Nanobody substitutions against a DUF1353 domain-containing protein

The starting design is a nanobody that sets its three CDR loops and part of its framework against a mostly helical, hydrophobic patch on its target, a DUF1353 domain-containing protein. All structures and outcomes here come from comparing predicted complexes, not from measurement.

Target sequence: MEINRLNTSPIDDKYWEVLEEYSYETSKGLVVVPKGFRTDYASVPKIFRNIINTYGKHGRAAVVHDWLYSSQCKIDITRAEADKIFLEIMVEWNVKKYKRLLMYYLVRMFGGSHFRKGD

Starting nanobody: QVQLVESGGGLVQAGGSLRLSCAASGRFGGVLITGWYRQAPGKQRELVAAIGGNGNTLYGDFVKGRFTISRGNAKNTVYLQMNSLSVEDTAVYYCAAIVSFNEDFRAEYVTIPLYWGQGTQVTVSS

Predicted starting complex, target first:
Amino acid sequence: MEINRLNTSPIDDKYWEVLEEYSYETSKGLVVVPKGFRTDYASVPKIFRNIINTYGKHGRAAVVHDWLYSSQCKIDITRAEADKIFLEIMVEWNVKKYKRLLMYYLVRMFGGSHFRKGD
Amino acid sequence: QVQLVESGGGLVQAGGSLRLSCAASGRFGGVLITGWYRQAPGKQRELVAAIGGNGNTLYGDFVKGRFTISRGNAKNTVYLQMNSLSVEDTAVYYCAAIVSFNEDFRAEYVTIPLYWGQGTQVTVSS
Repeated sequence: MEINRLNTSPIDDKYWEVLEEYSYETSKGLVVVPKGFRTDYASVPKIFRNIINTYGKHGRAAVVHDWLYSSQCKIDITRAEADKIFLEIMVEWNVKKYKRLLMYYLVRMFGGSHFRKGD
Repeated sequence: QVQLVESGGGLVQAGGSLRLSCAASGRFGGVLITGWYRQAPGKQRELVAAIGGNGNTLYGDFVKGRFTISRGNAKNTVYLQMNSLSVEDTAVYYCAAIVSFNEDFRAEYVTIPLYWGQGTQVTVSS
């Protein structure tokens, strides 16, 4: 459940910056995304994004997911749990079933090289 | 329901080549994405290559142009051509696929599961 409004601004053609602390209550507890966190809003490999249309209702899920993957995030969570939270938020925001399932499986397949790896 | 069967593994000398195949069988509407993974003893499973239904491809960083993923004439077969093999490529290679049971995977009542194959051993000797 979203606690406050997501507030972001573009930095460049690729990244957005979180302008104020963003709090989201999840099945694994409260997730707090800090002000200044940078995200590409996508969470999936660029070469598969044209299957999904990368902009849409999944933006909140992507921001929370990118934070959980970041080495700056100190929440004790597995990659599998972070990926489940991604799907959970997309369900809450009524992302179409094919999009949320495909995006979920894409992070399951391709996210391992990015989980807690810096930047 | 759906089975992924890998083949083409075996023993090869360093510098040599192998071609792995992944065949999807069963009743389904289509394969959305196929990936190849590998797991060496004591290591985590890692992505080797993937191909989408639109033909887009993705490779793991360690591949460095040595491997090529491609789709066969039948839409349900995917190949991994592995060239310039080294001892570090020794692993069990797994096929994985995201499958749609519906012809129109964008339909309201879709089922989109992920399947894994049983693996095929690749051993590179010096």

Numbering is sequential along each chain, not an antibody scheme. Binder Ile33 in CDR1 rests on target Phe48, Leu106, Met109 and Phe110, while CDR2 covers target Pro45, Ile47 and Phe110. CDR3 lies along the target helix bearing Tyr98, Leu101, Leu102 and Tyr105. Hydrogen bonds join framework Tyr37 to the backbone of target Met109, and the backbone of binder Val110 to target Lys97. This design is the current lead until a candidate improves on it.

1. What does Asn54→Trp + Phe105→Val do, when binder Asn54 grazes target Asn50 and binder Phe105 rests on target Tyr98? Predicted affinity is lower. No reliable pose emerges, so the cause is uncertain: tryptophan may crowd the edge of the site, or valine may cover the tyrosine less well.

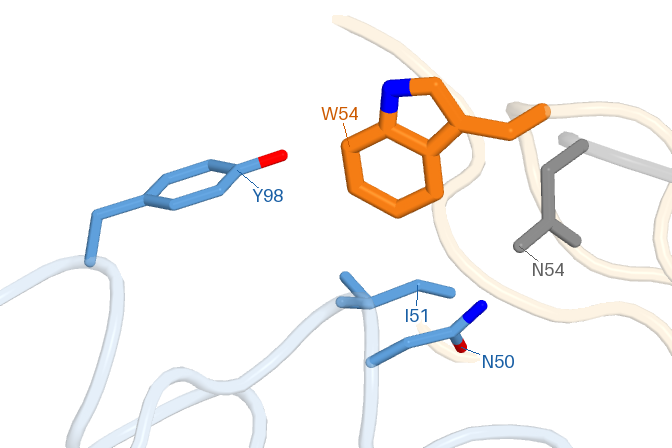
Asn54→Trp near target Asn50, Ile51 and Tyr98, with the old side chain gray, the new one orange and target residues blue. Only one of the repeated predictions is pictured each time, with dashes for its possible hydrogen bonds; the description keeps to bonds found in a majority of the models.

2. How does Asn54→Phe + Phe105→Tyr + Val110→Pro fare, changing the same pair plus the valine against target Lys97 and Tyr98? It is a poorer predicted binder, with no dependable placement. Proline lacks an amide hydrogen and restricts the backbone, which could disturb the hydrogen bond to target Lys97.

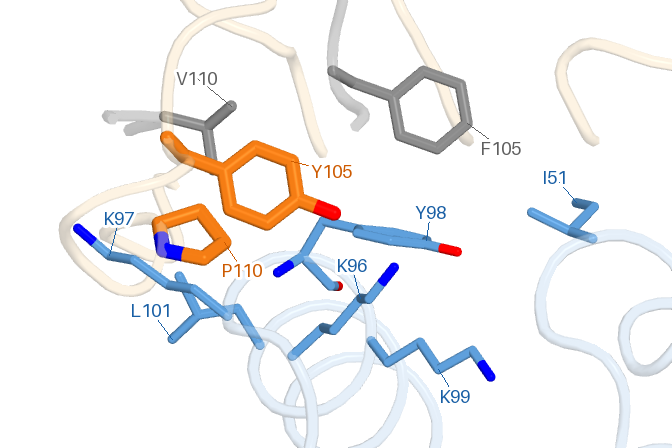
Val110→Pro and Phe105→Tyr, overlaid on the earlier pose, near target Lys97 and Tyr98.

3. What about Asn56→Ser + Leu58→Trp in CDR2, where the asparagine hydrogen-bonds to the backbone of target Ile47 and the leucine meets target Pro45, Ile47 and Phe110? The pair is computed to be favorable and becomes the current lead. Serine stays against Ile47 without the hydrogen bond, and tryptophan lies on Phe110. Binder Leu47 gains packing on target Met109 as binder Leu114 loses it, and binder Val110 eases off target Lys97. Aromatic packing may outweigh the losses, though neither substitution is tested alone.

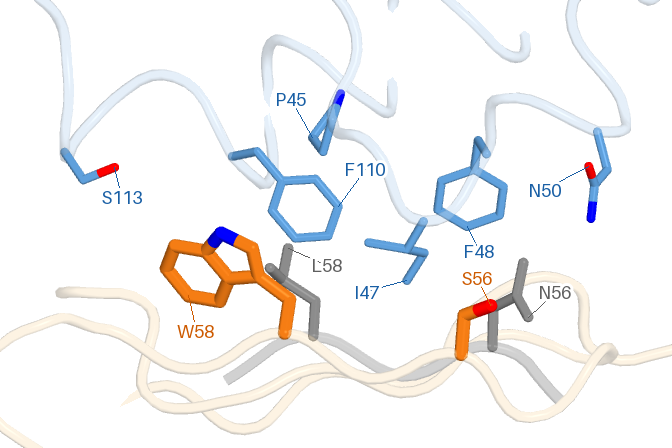
Leu58→Trp and Asn56→Ser beside target Pro45, Ile47, Phe48 and Phe110.

4. What follows from Ser56→Leu + Leu114→Gln, at residues touching target Ile47 and Tyr105 respectively? The candidate is predicted to bind much more weakly, and its pose is uncertain. Leucine may be too bulky at 56, or polar glutamine may suit the tyrosine ring poorly.

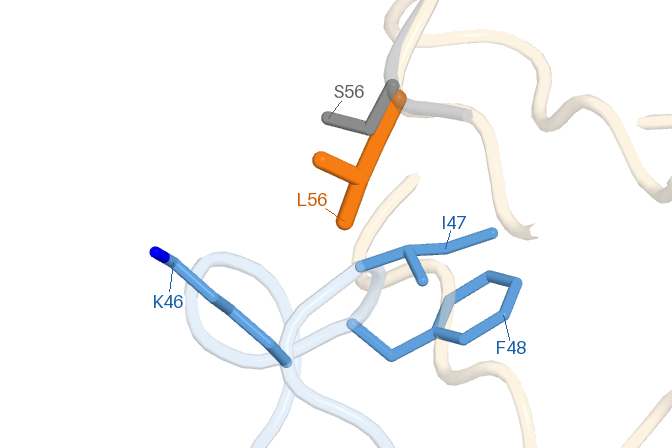
Ser56→Leu, overlaid on the earlier pose, near target Lys46, Ile47 and Phe48.

5. Does Ile51→Pro + Ala107→Ser matter, given that these binder residues only brush target Ile47 and Tyr98 respectively? It is predicted to be severely damaging. There is no trustworthy pose to inspect, but proline could distort the strand leading into CDR2.

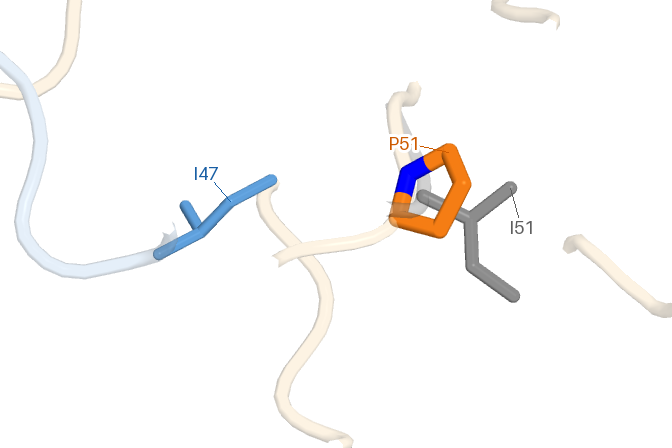
Binder Ile51→Pro, overlaid on the earlier pose, beside target Ile47.

6. What happens with Leu32→Tyr + Glu108→Tyr, where the leucine skims target Leu102 and the glutamate skims target Lys96 and Lys97? Predicted affinity is far lower, and no clear arrangement results. The rings may not fit, and removing the acid may cost an attraction to the lysines.

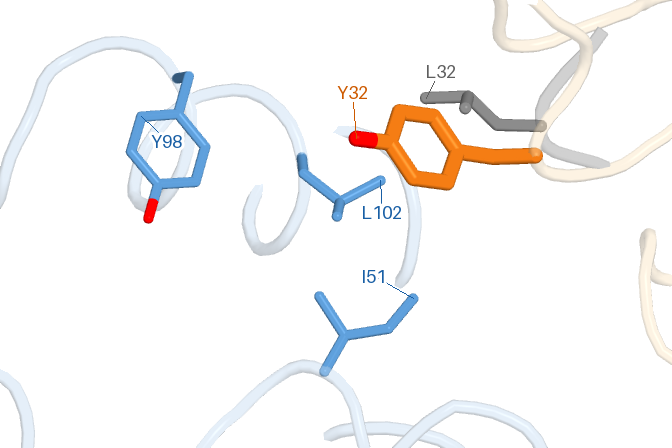
Leu32→Tyr near target Ile51, Tyr98 and Leu102.

7. How does CDR2 take Asn54→Tyr + Ser56→Trp, with the asparagine lightly touching target Ile47 and Asn50 and the serine against Ile47? The change is computed to be strongly unfavorable. The pose is unresolved, though two large rings could plausibly overcrowd this short loop.

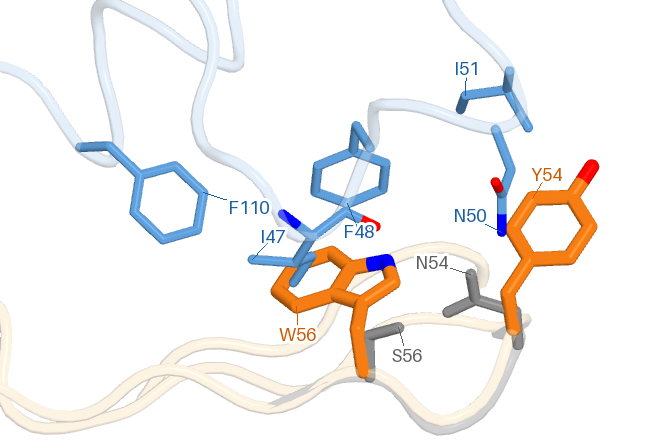
Ser56→Trp and Asn54→Tyr, overlaid on the earlier pose, near target Ile47, Phe48 and Asn50.

8. What comes of Ile33→Leu + Gly52→Ala + Ser56→Asp? The isoleucine sits on target Phe48, Leu106 and Met109, the glycine grazes target Ile47 and Phe48, and the serine meets Ile47. This is a much poorer predicted binder, without a settled pose. Altered branching at a central contact, or a charge beside hydrophobic residues, could be responsible.

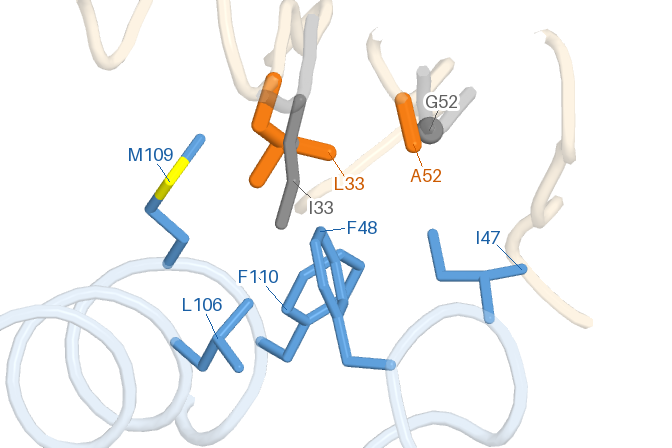
Ile33→Leu and Gly52→Ala among target Ile47, Phe48, Leu106 and Met109.

9. And Leu32→Ile + Ser56→Gly, replacing a faint contact with target Leu102 and a firmer one with target Ile47? The nanobody is predicted to bind more weakly and cannot be placed reliably. Glycine may give up the serine's packing and loosen CDR2.

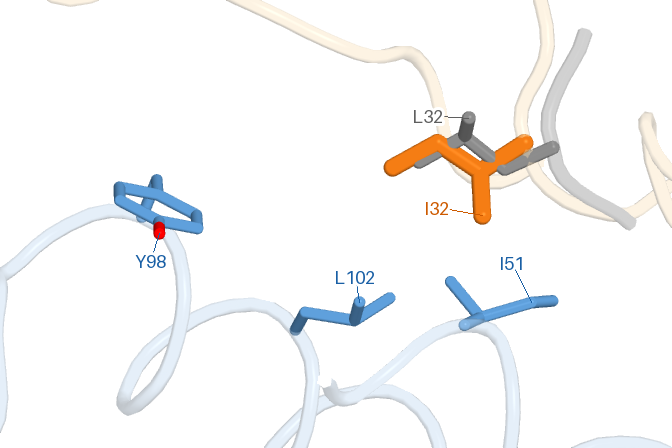
Leu32→Ile near target Ile51, Tyr98 and Leu102.

10. What does Phe101→Leu + Pro113→Lys do in CDR3, where the phenylalanine has no lasting target contact and the proline just reaches target Tyr105? Predicted affinity is higher, making this the current lead. Neither new residue adds a contact, but binder Trp58 now also lies against target Phe48. The benefit may be indirect, perhaps through loop shape.

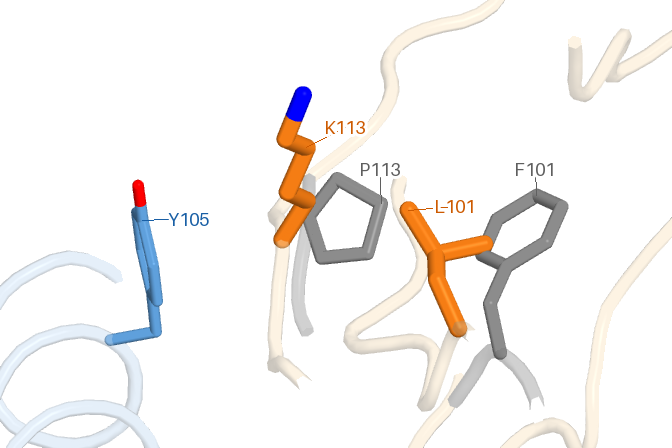
Pro113→Lys and Phe101→Leu with target Tyr105.

11. How does Gly52→Ala + Tyr109→Asp compare, when the glycine brushes target Phe48 and the tyrosine has no consistent target partner? It is predicted to be tolerated, with about the same affinity, and is not kept. Alanine's methyl group settles on Phe48 while aspartate stays free of the target, so one small added contact seems insufficient here.

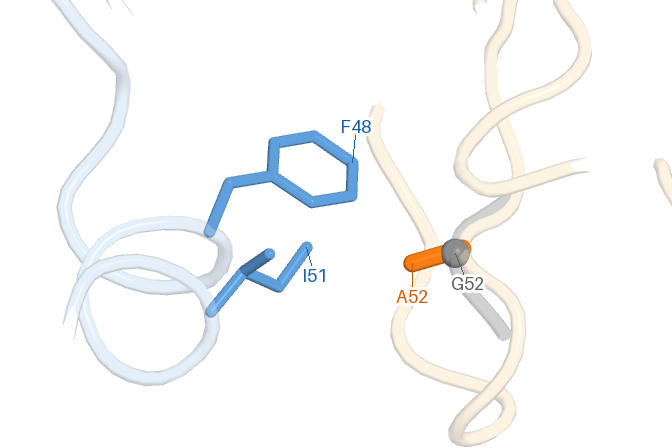
Gly52→Ala beside target Phe48 and Ile51.

12. What results from Ser56→Asn + Trp58→Asn + Lys113→Glu? The serine meets target Ile47, the tryptophan spans target Pro45, Phe48 and Phe110, and the lysine grazes target Tyr105. The combination is computed to be unfavorable. Positions 56 and 113 keep their contacts, but Asn58 retains only Pro45, and binder Leu47 leaves target Met109. A small polar side chain probably cannot cover the phenylalanines as tryptophan does.

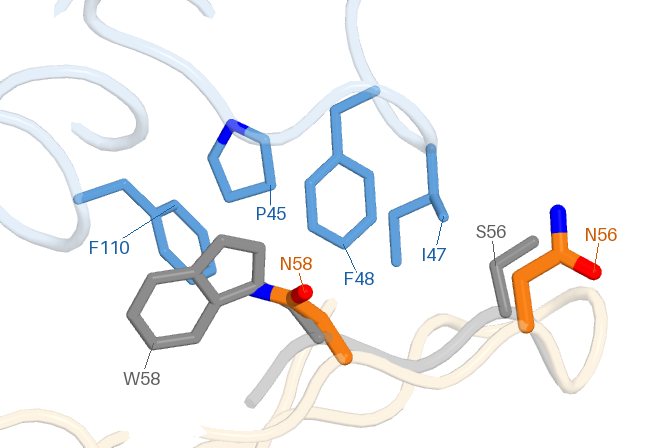
Trp58→Asn and Ser56→Asn beside target Pro45, Ile47, Phe48 and Phe110.

13. What about Thr57→Trp + Trp58→Leu + Ile112→Phe? The threonine skims target Ile47, the tryptophan covers target Pro45, Phe48 and Phe110, and the isoleucine nestles among target Tyr98, Leu101, Leu102 and Tyr105. Predicted affinity is much lower. Trp57 still only skims Ile47, Leu58 trades Phe110 for Ile47, and Phe112 loses Leu101 and Tyr105. Binder Leu32 gains target Leu102, while binder Leu47 loses target Met109. Poorer fit at both hydrophobic clusters is a likely cause.

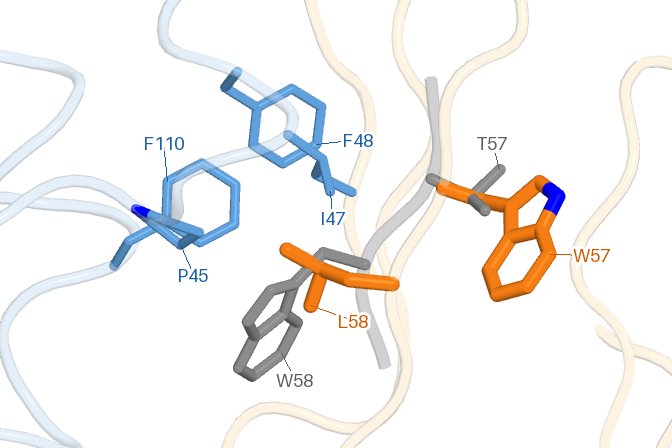
Trp58→Leu and Thr57→Trp beside target Pro45, Ile47, Phe48 and Phe110.

14. What is the effect of Gly53→Ser + Tyr109→Asp, at two positions without persistent target contact? Predicted affinity is essentially unchanged, and the current lead stays. Neither replacement engages the target, which may explain why polar groups are accepted.

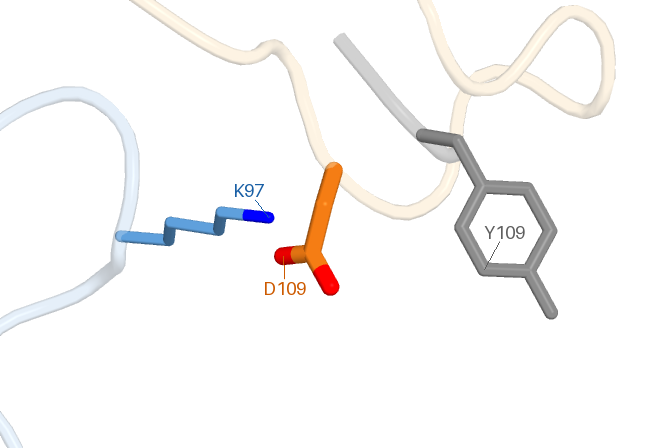
Tyr109→Asp with target Lys97.

15. How does Ser56→Gly + Lys113→Pro fare, with the serine on target Ile47 and the lysine just touching target Tyr105? It is predicted to be highly damaging. Glycine merely brushes target Ile47 and Phe48, proline grazes Tyr105, and binder Ile112 loses target Leu101. Reduced CDR2 packing and a shifted CDR3 may both contribute.

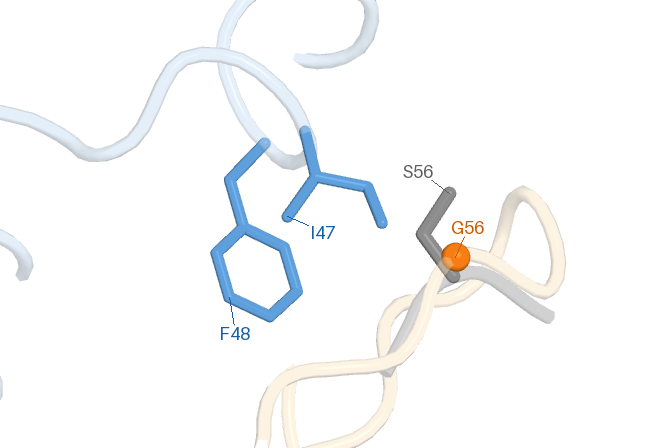
Ser56→Gly near target Ile47 and Phe48.

16. What does Gly30→Ile + Gly52→Ala + Tyr109→Asp do, when only Gly52 reaches the target, faintly, at Phe48? The candidate is predicted to bind more tightly and becomes the current lead. Ala52 rests on Phe48, and Asp109 grazes target Lys97. Binder Phe105 and Arg106 regain packing on target Tyr98, and binder Val110 recovers its backbone hydrogen bond to Lys97. Only Gly30→Ile separates this from candidate 11, so it makes the difference in this background. Ile30 has no stable target contact and may act by stiffening CDR1.

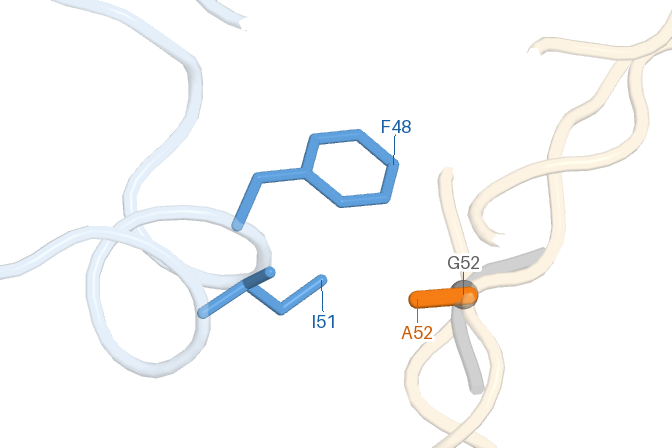
Gly52→Ala beside target Phe48 and Ile51.

Candidate 16 is the best design overall and a far better predicted binder than the start. It carries Gly30→Ile + Gly52→Ala + Asn56→Ser + Leu58→Trp + Phe101→Leu + Tyr109→Asp + Pro113→Lys.

Final nanobody: QVQLVESGGGLVQAGGSLRLSCAASGRFGIVLITGWYRQAPGKQRELVAAIAGNGSTWYGDFVKGRFTISRGNAKNTVYLQMNSLSVEDTAVYYCAAIVSLNEDFRAEDVTIKLYWGQGTQVTVSS

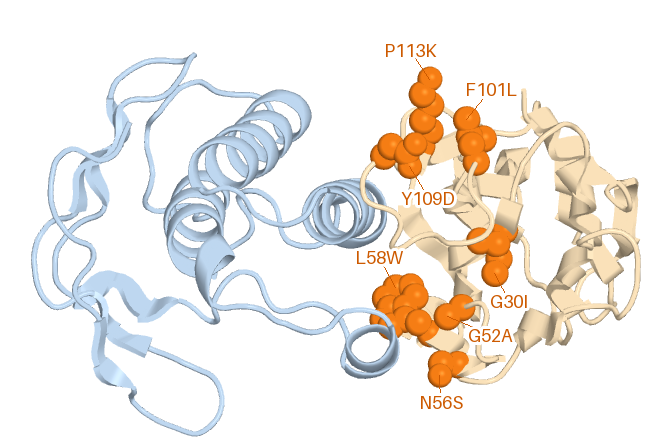
The whole final complex, with the target pale blue, the binder pale orange and side chains that differ from the start as orange spheres.

The predictions favor close hydrophobic coverage of two neighboring target surfaces. On the patch formed by target Pro45, Phe48, Leu106, Met109 and Phe110, they favor a broad aromatic at binder 58, aliphatic Ile33 and Leu47, small Ala50 and Ala52, and the Tyr37 hydrogen bond. Compact serine at binder 56 suits target Ile47. Along the target helix from Lys97 to Met109, the best design keeps aliphatic binder Ile98, Val110, Ile112 and Leu114, with binder Phe105 and Arg106 on target Tyr98. Positions with little or no contact also count, as binder Ile30 and the Leu101 and Lys113 pair show.

The predictions disfavor candidates with aromatics at binder 54 or 112, proline at 51 or 110, a smaller residue at 58, or a bulky residue, aspartate or glycine at 56. Each of these was tried alongside other substitutions, so its individual cost remains an inference.